Editing a nanobody against an SCP2 domain-containing protein

The starting design is a nanobody (VHH) that sits against a largely helical patch of an SCP2 domain-containing protein from Chloroflexota, using its three CDR loops and part of its framework. All structures here are modeled, so every effect on binding is a prediction, not a measurement.

Target sequence: MSIPFPSDAWIKAMMEDLNQSQAYEEAAKNWEGDFYFVIEPGGSLDHTVILYMDLWHGKCREAYEVKDPEARQPAFWLSGPVQTWKKVMTRQLDPIQAMMTGQLRLRGNMAMVMKNVRAAKELVESCTRIPTIFPV

Starting nanobody: QVQLVESGGGMVQPGGSLRLSCAASGFTIGDSFLSWVRRAPGKGPEWVSDIQPRNGDIWYADSVKGRFTISRDNAKNTLYLQMNSLKPEDTALYYCARLSYEGDELTIHWGQGTQVTVSS

Predicted starting complex, target first:
């Protein structure tokens, strides 16, 4: 039932949930930009895992665990320890605040992300609907 | 009251340099997310560079990377944009912007802008 985070199975479940979210679709209807989410080790996670999402006009067009980070040049890289990712994904830490304080490190047009607060919050809401096992 | 006043624009030949300044009042620039944004004739806004409040992490748009340098002087409460190897495509009205996020709301404070014209 529960899905390990981070994993290929997890990000695919996220894509399925997000693509059924009317709230996300509306909030992100004009968004164009893909992401590498970089989850750094902690707890039982002993290596960095990178998850990809192609976010486009209120939908996620593709999602997978990245084997070769050089295979794509995503618009955004968002990096941090798995403990921090858990806090954001369980609504213990606001995602914009995490980026503003450097707890998650963004490479990309930060101002564009900040202008899309509703979309960021709906991504977190989608995370909360996925039955998840964290390594921490 | 929050104010941002840009200066340093002007006319310059291709390959030339300009340094833009943004004098801030009513807030501390070292604690603020700051951006340079430009608007070319007939185009929408293009975000050129950002500097983050705590660690000073910097971002540049691909169109200016390697040619433009953002910096700040906390003692003078002033943000800078050094523009080298200027091209006609850099012609635009350049704005300084402060982005703040409080109470789950984003607020953007804009300056009035300074014109940069790159023409032979």
């Amino acid at each position: 039932m529960s899905i390990p985070f981070p994993s290929d199975a997890w990000i695919k479940a996220m894509m399925e949930d997000l693509n059924q979210s009317q709230a996300y679709e509306e909030a992100a209807k004009n968004w164009e930009g893909d992401f590498y989410f970089v989850i750094e080790p902690g707890g039982s996670l002993d290596h960095t895992v990178i998850l990809y999402m192609d976010l486009w006009h209120g939908k996620c067009r593709e999602a997978y665990e990245v084997k070769d980070p050089e295979a794509r040049q995503p618009a955004f890289w968002l990096s941090g320890p798995v403990q921090t990712w858990k806090k954001v994904m369980t609504r213990q830490l606001d995602p914009i605040q995490a980026m503003m304080t450097g707890q998650l490190r963004l490479r990309g047009n930060m101002a564009m992300v900040m202008k899309n607060v509703r979309a960021a919050k709906e991504l977190v809401e989608s995370c909360t609907r996925i039955p998840t096992i964290f390594p921490v | 009251q929050v104010q941002l006043v840009e200066s340093g624009g002007g006319m310059v030949q291709p390959g030339g340099s300009l340094r833009l300044s943004c004098a801030a009042s009513g807030f501390t620039i070292g604690d603020s997310f700051l951006s340079w944004v430009r608007r070319a004739p007939g185009k929408g806004p293009e975000w050129v560079s950002d500097i983050q409040p705590r660690n000073g992490d910097i971002w540049y748009a691909d169109s200016v990377k390697g040619r433009f340098t953002i910096s700040r002087d906390n003692a003078k409460n002033t943000l800078y944009l050094q523009m080298n190897s200027l091209k006609p495509e850099d012609t635009a009205l350049y704005y300084c912007a402060r982005l703040s996020y409080e109470g789950d709301e984003l607020t953007i404070h804009w300056g009035q802008g300074t014109q940069v014209t790159v023409s032979s």

Numbering runs sequentially along each chain and follows no antibody scheme. In CDR1, Phe33 lies against target Met100, Met110, Ala111 and Met114. Framework Trp47 meets target Ala111 and Lys115, and Trp59 in CDR2 covers a target loop. CDR3 contributes Leu99, Tyr101 and Leu106, along with Asp104, which forms a salt bridge with target Lys121 but lies near the like charge of target Asp94.

Edits are always in the binder. Each design is made from and compared with the reference, the best design so far, which is initially the starting nanobody.

Q: Trp59 rests on target loop residues Gly108 and Asn109. What does W59H do?

A: Predicted binding is reduced, and the binder cannot be placed with confidence. The smaller, more polar histidine ring probably covers this loop less well than tryptophan.

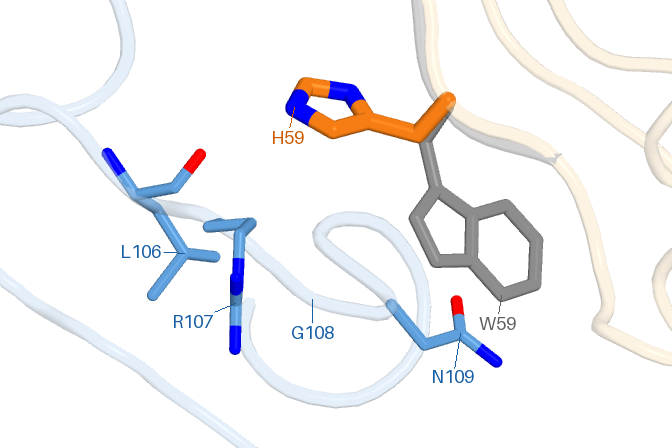
W59H laid onto the reference pose near target Gly108 and Asn109, with the old side chain gray, the new one orange and target residues blue. The close-ups each come from a single predicted structure, whose polar contacts are dashed; the discussion ignores those that don't recur across predictions.

Q: Tyr101 hydrogen-bonds to target Asp94 and also contacts target Ile96 and Val117, while binder Leu106 touches target Met114 and Lys115. How does Y101V/L106M fare?

A: The pair reduces predicted binding. No reliable pose emerges. Valine lacks tyrosine's reach and hydroxyl, a plausible cost, though the methionine may also contribute.

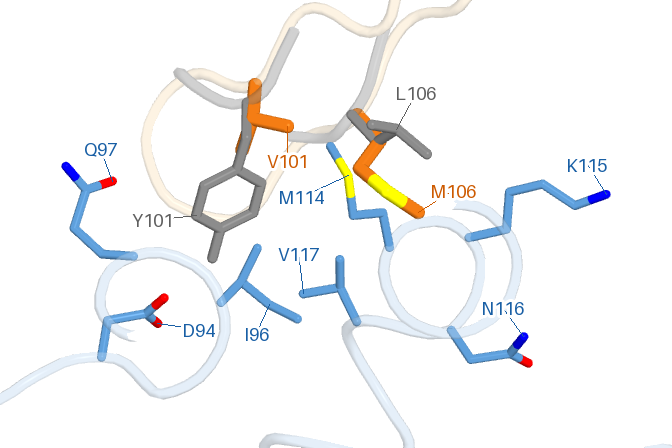
Y101V/L106M laid onto the reference pose near target Asp94, Ile96, Met114 and Lys115.

Q: Leu99 sits against target Ala111 and Met114. What follows from L99T?

A: Predicted binding is reduced, with the pose left uncertain. Threonine is shorter and partly polar, which likely suits these nonpolar helix residues less well.

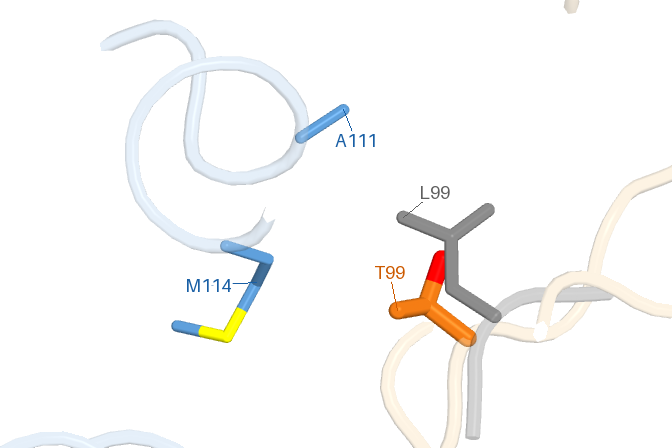
L99T beside target Ala111 and Met114.

Q: Ile108 in CDR3 makes no lasting contact with the target. What does I108E do?

A: Predicted binding is greatly improved. Glu108 forms a salt bridge with target Lys115, so the gain probably comes from giving that positive charge a partner at a previously idle position. This design becomes the reference.

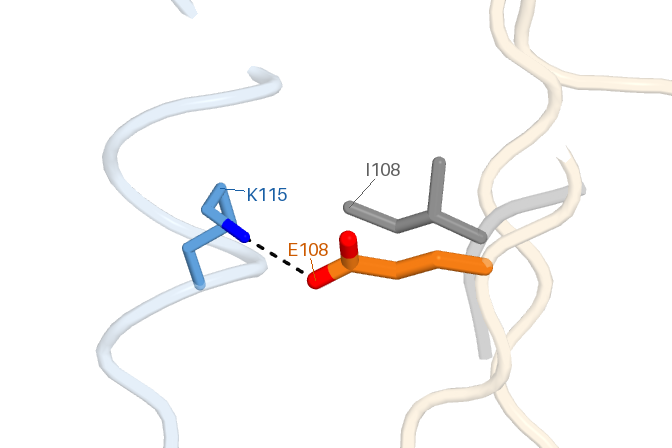
I108E with target Lys115.

Q: Asp50 in CDR2 hydrogen-bonds to the backbone of target Ala111, and Trp59 covers target Gly108 and Asn109. What happens with D50Y/W59Y?

A: Predicted binding is sharply reduced. Tyr50 bonds to the backbone of target Leu106 and touches target Met110, while Tyr59 moves to target Leu106 and Arg107. Binder Phe33 loses target Ala111 and Met114, and Trp47 loses target Lys115. The new contacts seem to come at the price of shifting the binder off the helix.

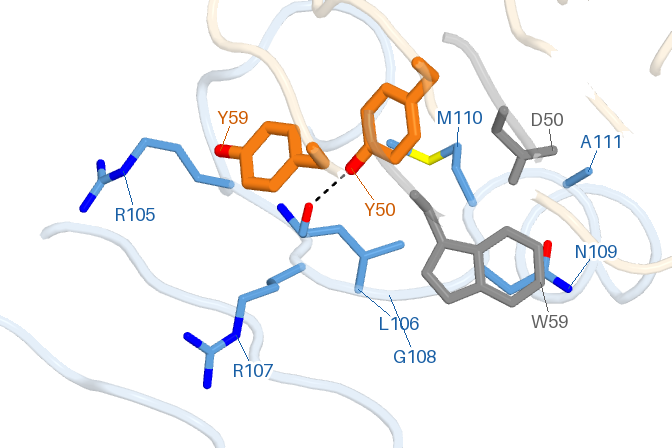
D50Y/W59Y along target Arg105 through Ala111.

Q: Arg54 in CDR2 hydrogen-bonds to the backbone of target Met100, and Leu99 contacts target Ala111 and Met114. How does R54M/L99I compare?

A: This design has reduced predicted binding. Met54 finds no steady partner, while Ile99 keeps leucine's neighbors. Binder Phe33 loses target Met114, and binder Leu106 loses target Lys115. Isoleucine's different branching may disturb nearby packing, but the two edits cannot be separated.

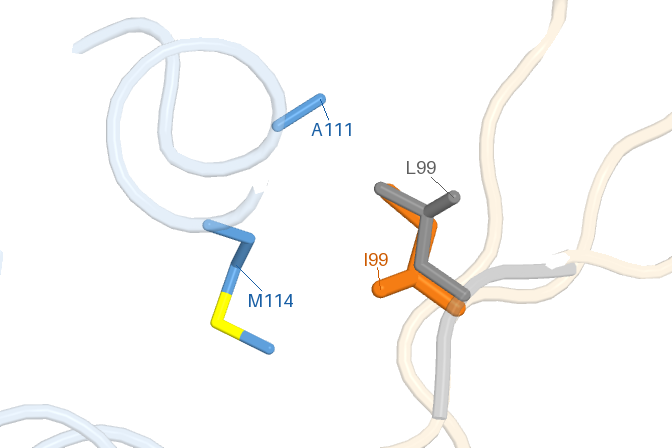
L99I beside target Ala111 and Met114.

Q: Asp50 bonds to the backbone of target Ala111, and Trp59 lies over target Gly108 and Asn109. What does D50E/W59R give?

A: Predicted binding is greatly reduced, and the model settles on no dependable placement. Glutamate keeps the charge but may overreach the backbone, while flexible arginine may be a poor substitute for a broad ring.

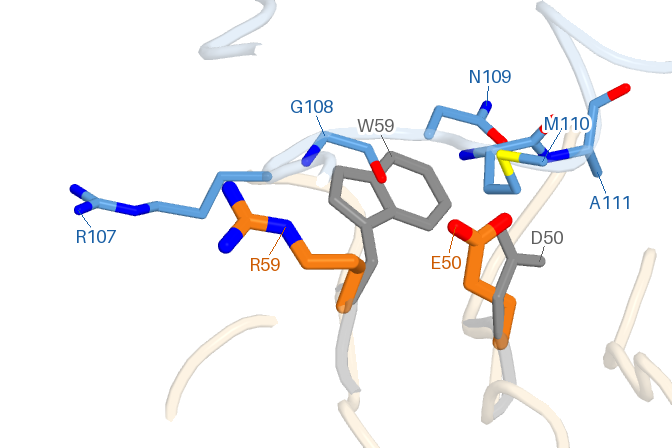
D50E/W59R laid onto the reference pose near target Arg107 through Ala111.

Q: Gly30 in CDR1 has no steady target contact, and Gln52 in CDR2 only brushes target Met99, Leu106 and Met110. What is the effect of G30I/Q52V?

A: Together they strongly reduce predicted binding. The pose is uncertain, and the sparse original contacts do not explain the loss. Glycine's flexibility or glutamine's polar tip may matter.

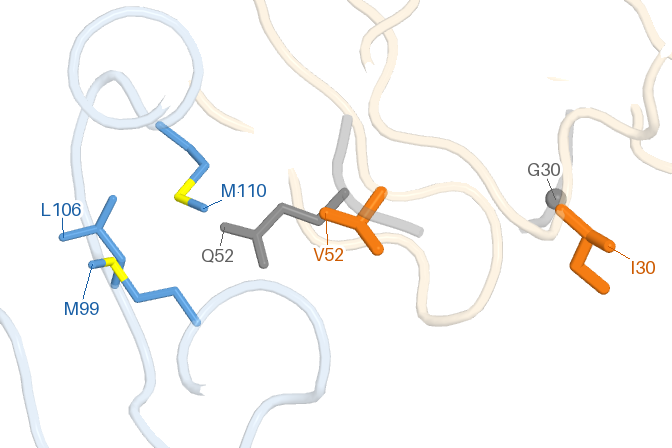
G30I/Q52V laid onto the reference pose near target Met99, Leu106 and Met110.

Q: Phe33 contacts target Met100, Met110, Ala111 and Met114, while Ser100 in CDR3 grazes target Met114. How does F33W/S100G fare?

A: Predicted binding is much reduced, with no trustworthy pose to inspect. Tryptophan might crowd the methionines, or glycine might loosen CDR3.

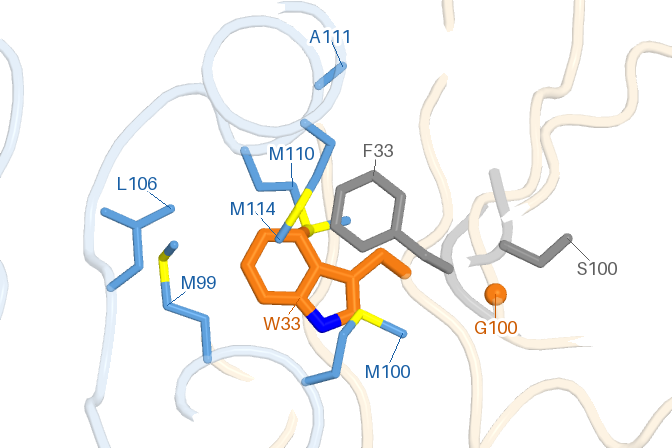
F33W/S100G among target Met100, Met110, Ala111 and Met114.

Q: Phe33 and Leu99 share target Ala111 and Met114, and Phe33 also reaches target Met100 and Met110. What comes of F33Y/L99E?

A: Predicted binding is greatly reduced. Tyr33 keeps only target Met100 and Met110, and Glu99 merely skims target Met100, Ala111 and Met114. Binder Asp50 loses its backbone bond. Adding a hydroxyl and a charge to this oily patch probably strips them of water without offering replacement partners.

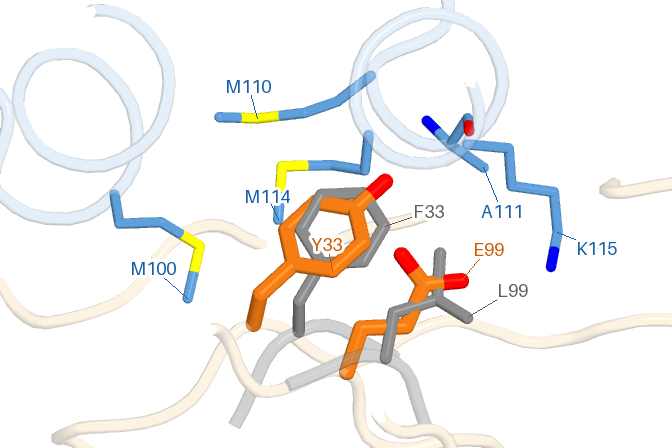
F33Y/L99E near target Met100, Met110, Ala111 and Met114.

Q: Arg54 bonds to the backbone of target Met100, and its neighbor Asn55 has no steady target contact. What does R54V/N55T do?

A: It improves predicted binding. Val54 rests against target Thr101, Thr55 lightly touches target Gly102, and binder Tyr101 gains target Gln97. The compact side chains may fit well enough to outweigh the backbone bonds lost from both Arg54 and Asp50, though neither edit can be credited alone. Both enter the reference.

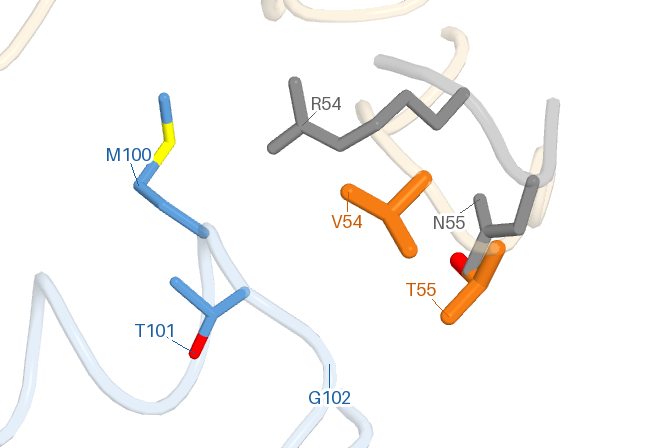
R54V/N55T beside target Met100, Thr101 and Gly102.

Q: Tyr101 now bonds to target Asp94 and lies against it and target Ile96, Gln97 and Val117. What happens with Y101G?

A: Predicted binding is sharply reduced, and the binder has no well-defined placement. This lone edit suggests that tyrosine anchors CDR3, although glycine's extra flexibility could add to the loss.

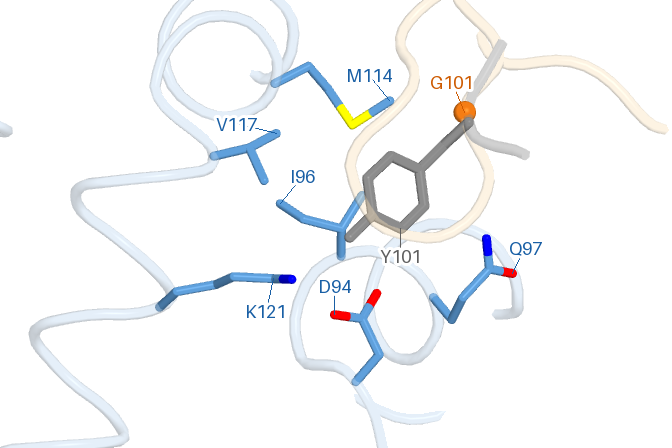
Y101G near target Asp94, Ile96, Gln97 and Val117.

Q: In this reference Asp50 only grazes target Asn109, Met110 and Ala111, and Thr55 brushes target Gly102. How does D50W/T55S compare?

A: Its predicted binding is greatly reduced. Trp50 hydrogen-bonds to target Asn109 and touches target Met110, while Ser55 has no steady contact. Target Met100 gains binder Tyr101 but loses binder Phe33, and binder Gln52 loses its hold on target Leu106 and Met110. Bulk at position 50 probably displaces its neighbors.

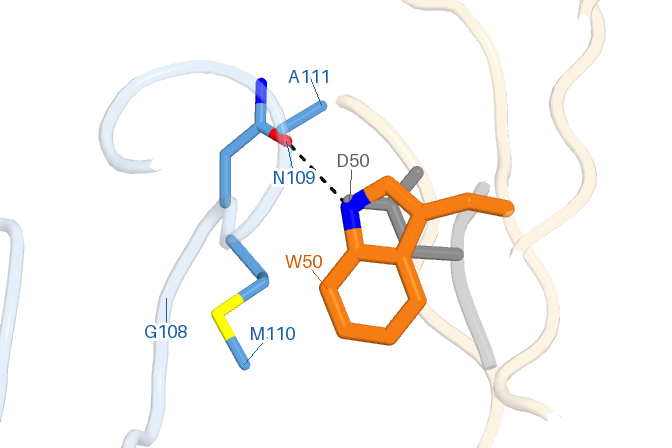
D50W beside target Gly108 through Ala111.

Q: Ile58 in CDR2 has no lasting target contact, and Leu99 meets target Ala111 and Met114. What follows from I58T/L99F?

A: Predicted binding is reduced. Thr58 remains unengaged and Phe99 only skims target Met100 and Met114, although binder Asp104 gains packing against target Lys121. The flat ring may fit less snugly than leucine, but an effect of Thr58 cannot be excluded.

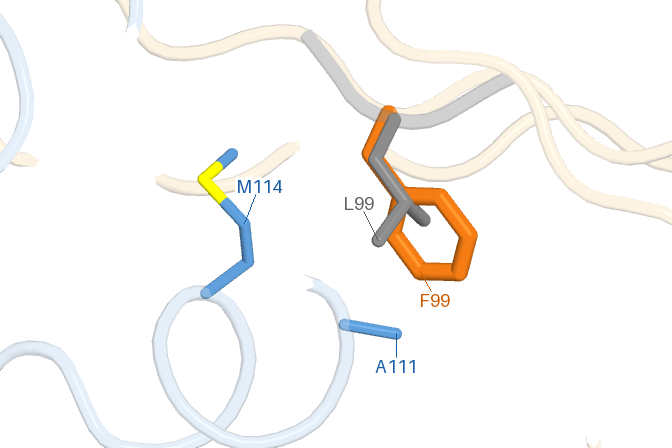
L99F beside target Ala111 and Met114.

Q: Leu99 contacts target Ala111 and Met114, and Tyr101 engages target Asp94, Ile96, Gln97 and Val117. What does L99W/Y101R give?

A: The edits strongly reduce predicted binding. Trp99 keeps the same partners, and Arg101 forms a salt bridge with target Asp94 and touches target Met100. Binder Asp50 gains a backbone bond to target Met110, but Gln52 leaves that residue for target Arg105 and Leu106, and Phe33 loses target Met100 and Ala111. The salt bridge apparently cannot repay the disrupted packing.

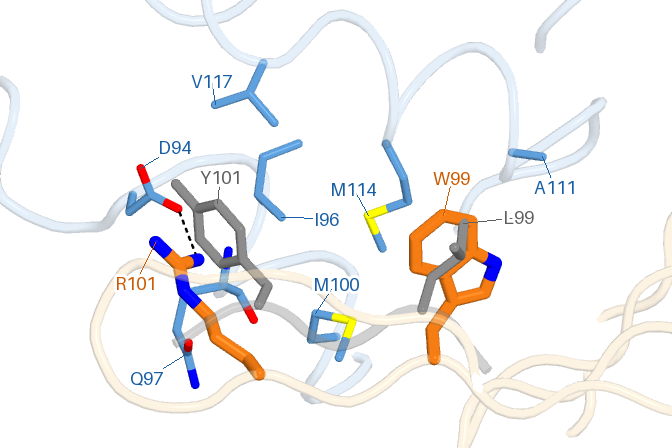
L99W/Y101R near target Asp94, Met100, Ala111 and Met114.

Q: Phe33 lies among target Met100, Met110, Ala111 and Met114, and binder Leu106 touches target Met114 and Lys115. How does F33L/L106V fare?

A: Predicted binding is improved. Leu33 gives up target Met100 and Val106 gives up target Lys115, each keeping its other partners. Binder Tyr101 picks up target Met100, and Asp50 bonds to the backbone of target Met110 and Ala111. Smaller nonpolar side chains may let the surfaces settle closer. The pair shares the credit and joins the reference.

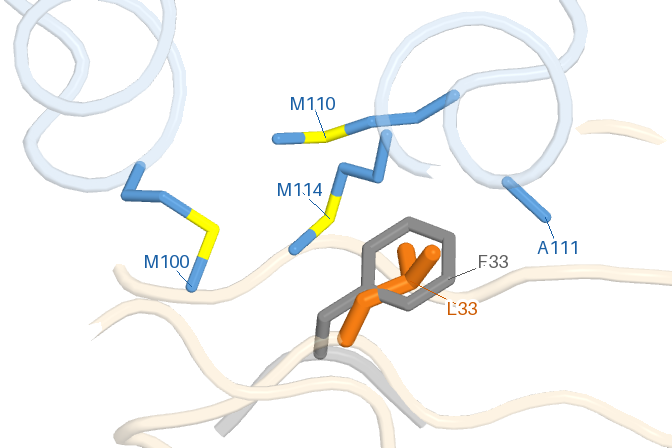
F33L among target Met100, Met110, Ala111 and Met114.

Q: Trp59 covers target Gly108 and Asn109, while Tyr101 spans target Asp94, Ile96, Gln97, Met100 and Val117. What is the effect of W59E/Y101A?

A: Predicted binding is greatly reduced. Glu59 touches target Arg107 and bonds to the backbone of target Gly108, and the backbones of binder Ala101 and Gly103 bond to target Gln97. Binder Val106 gains target Val117, while Trp47 leaves target Ala111 and Lys115 for Asn109. These new contacts likely cannot replace two large aromatic surfaces.

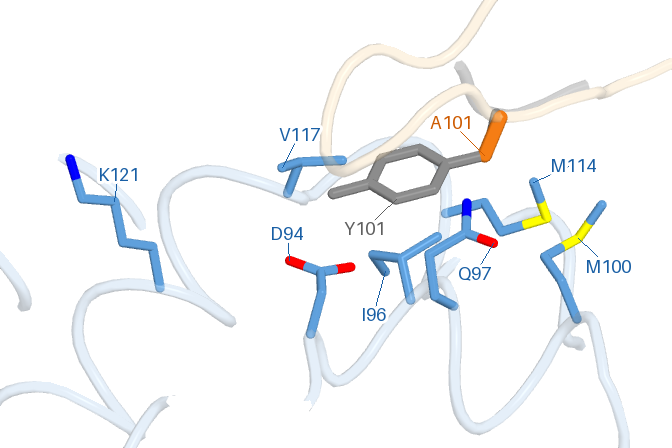
Y101A near target Asp94, Ile96, Gln97, Met100 and Val117.

Q: Trp59 rests on target Gly108 and Asn109, and Val106 on target Met114. What does W59N/V106L do?

A: It reduces predicted binding. Asn59 touches target Arg107 and bonds to the backbone of target Gly108, and binder Leu106 and Leu99 both reach target Lys115. However, Trp47 again trades target Ala111 and Lys115 for Asn109, and Asp50 loses its bond to target Ala111. The recurring shift suggests that Trp59 helps keep the framework seated.

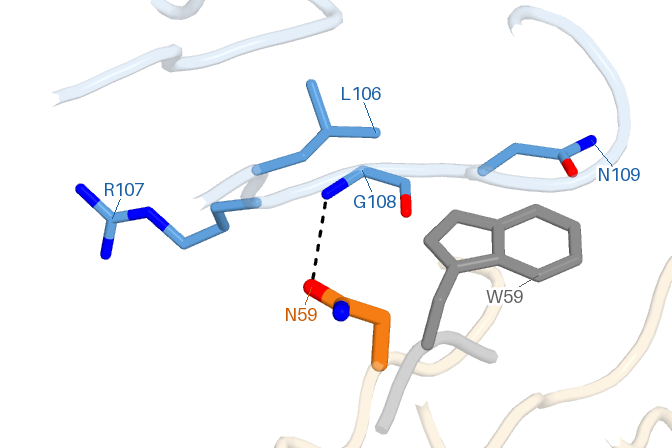
W59N beside target Leu106 through Asn109.

The best design carries F33L/R54V/N55T/L106V/I108E. Its predicted binding is greatly improved over the start, and its interface is modeled with confidence.

Final nanobody: QVQLVESGGGMVQPGGSLRLSCAASGFTIGDSLLSWVRRAPGKGPEWVSDIQPVTGDIWYADSVKGRFTISRDNAKNTLYLQMNSLKPEDTALYYCARLSYEGDEVTEHWGQGTQVTVSS

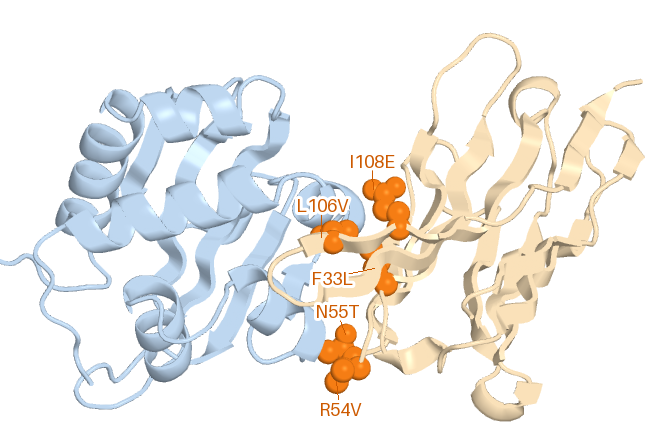
The final complex, with the target pale blue, the binder pale orange and side chains that differ from the start as orange spheres.

For this target, the predictions favor modest nonpolar side chains over the patch formed by target Met110, Ala111 and Met114, as supplied by binder Leu33, Leu99 and Val106. Around that core they favor large aromatics: Tyr101 bonding to target Asp94 and covering nearby helix residues, Trp59 on the target's Gly108 and Asn109 loop, and the unedited Trp47 against target Ala111, Met112 and Lys115.

An acidic partner for target Lys115, binder Glu108, gives the clearest predicted gain. Binder Asp50 and Gln52 add hydrogen bonds to the target backbone, and Asp104 pairs with target Lys121. Beside target Met100 through Gly102, the compact binder run of Pro53, Val54 and Thr55 is favored.

The predictions disfavor removing the large rings at binder positions 59 and 101, or swapping Leu99 for a short polar residue. On the evidence of paired edits only, they also disfavor enlarging position 33 or 50 and putting a charge or ring at 99. A new hydrogen bond or salt bridge appears to help only when the surrounding nonpolar fit survives.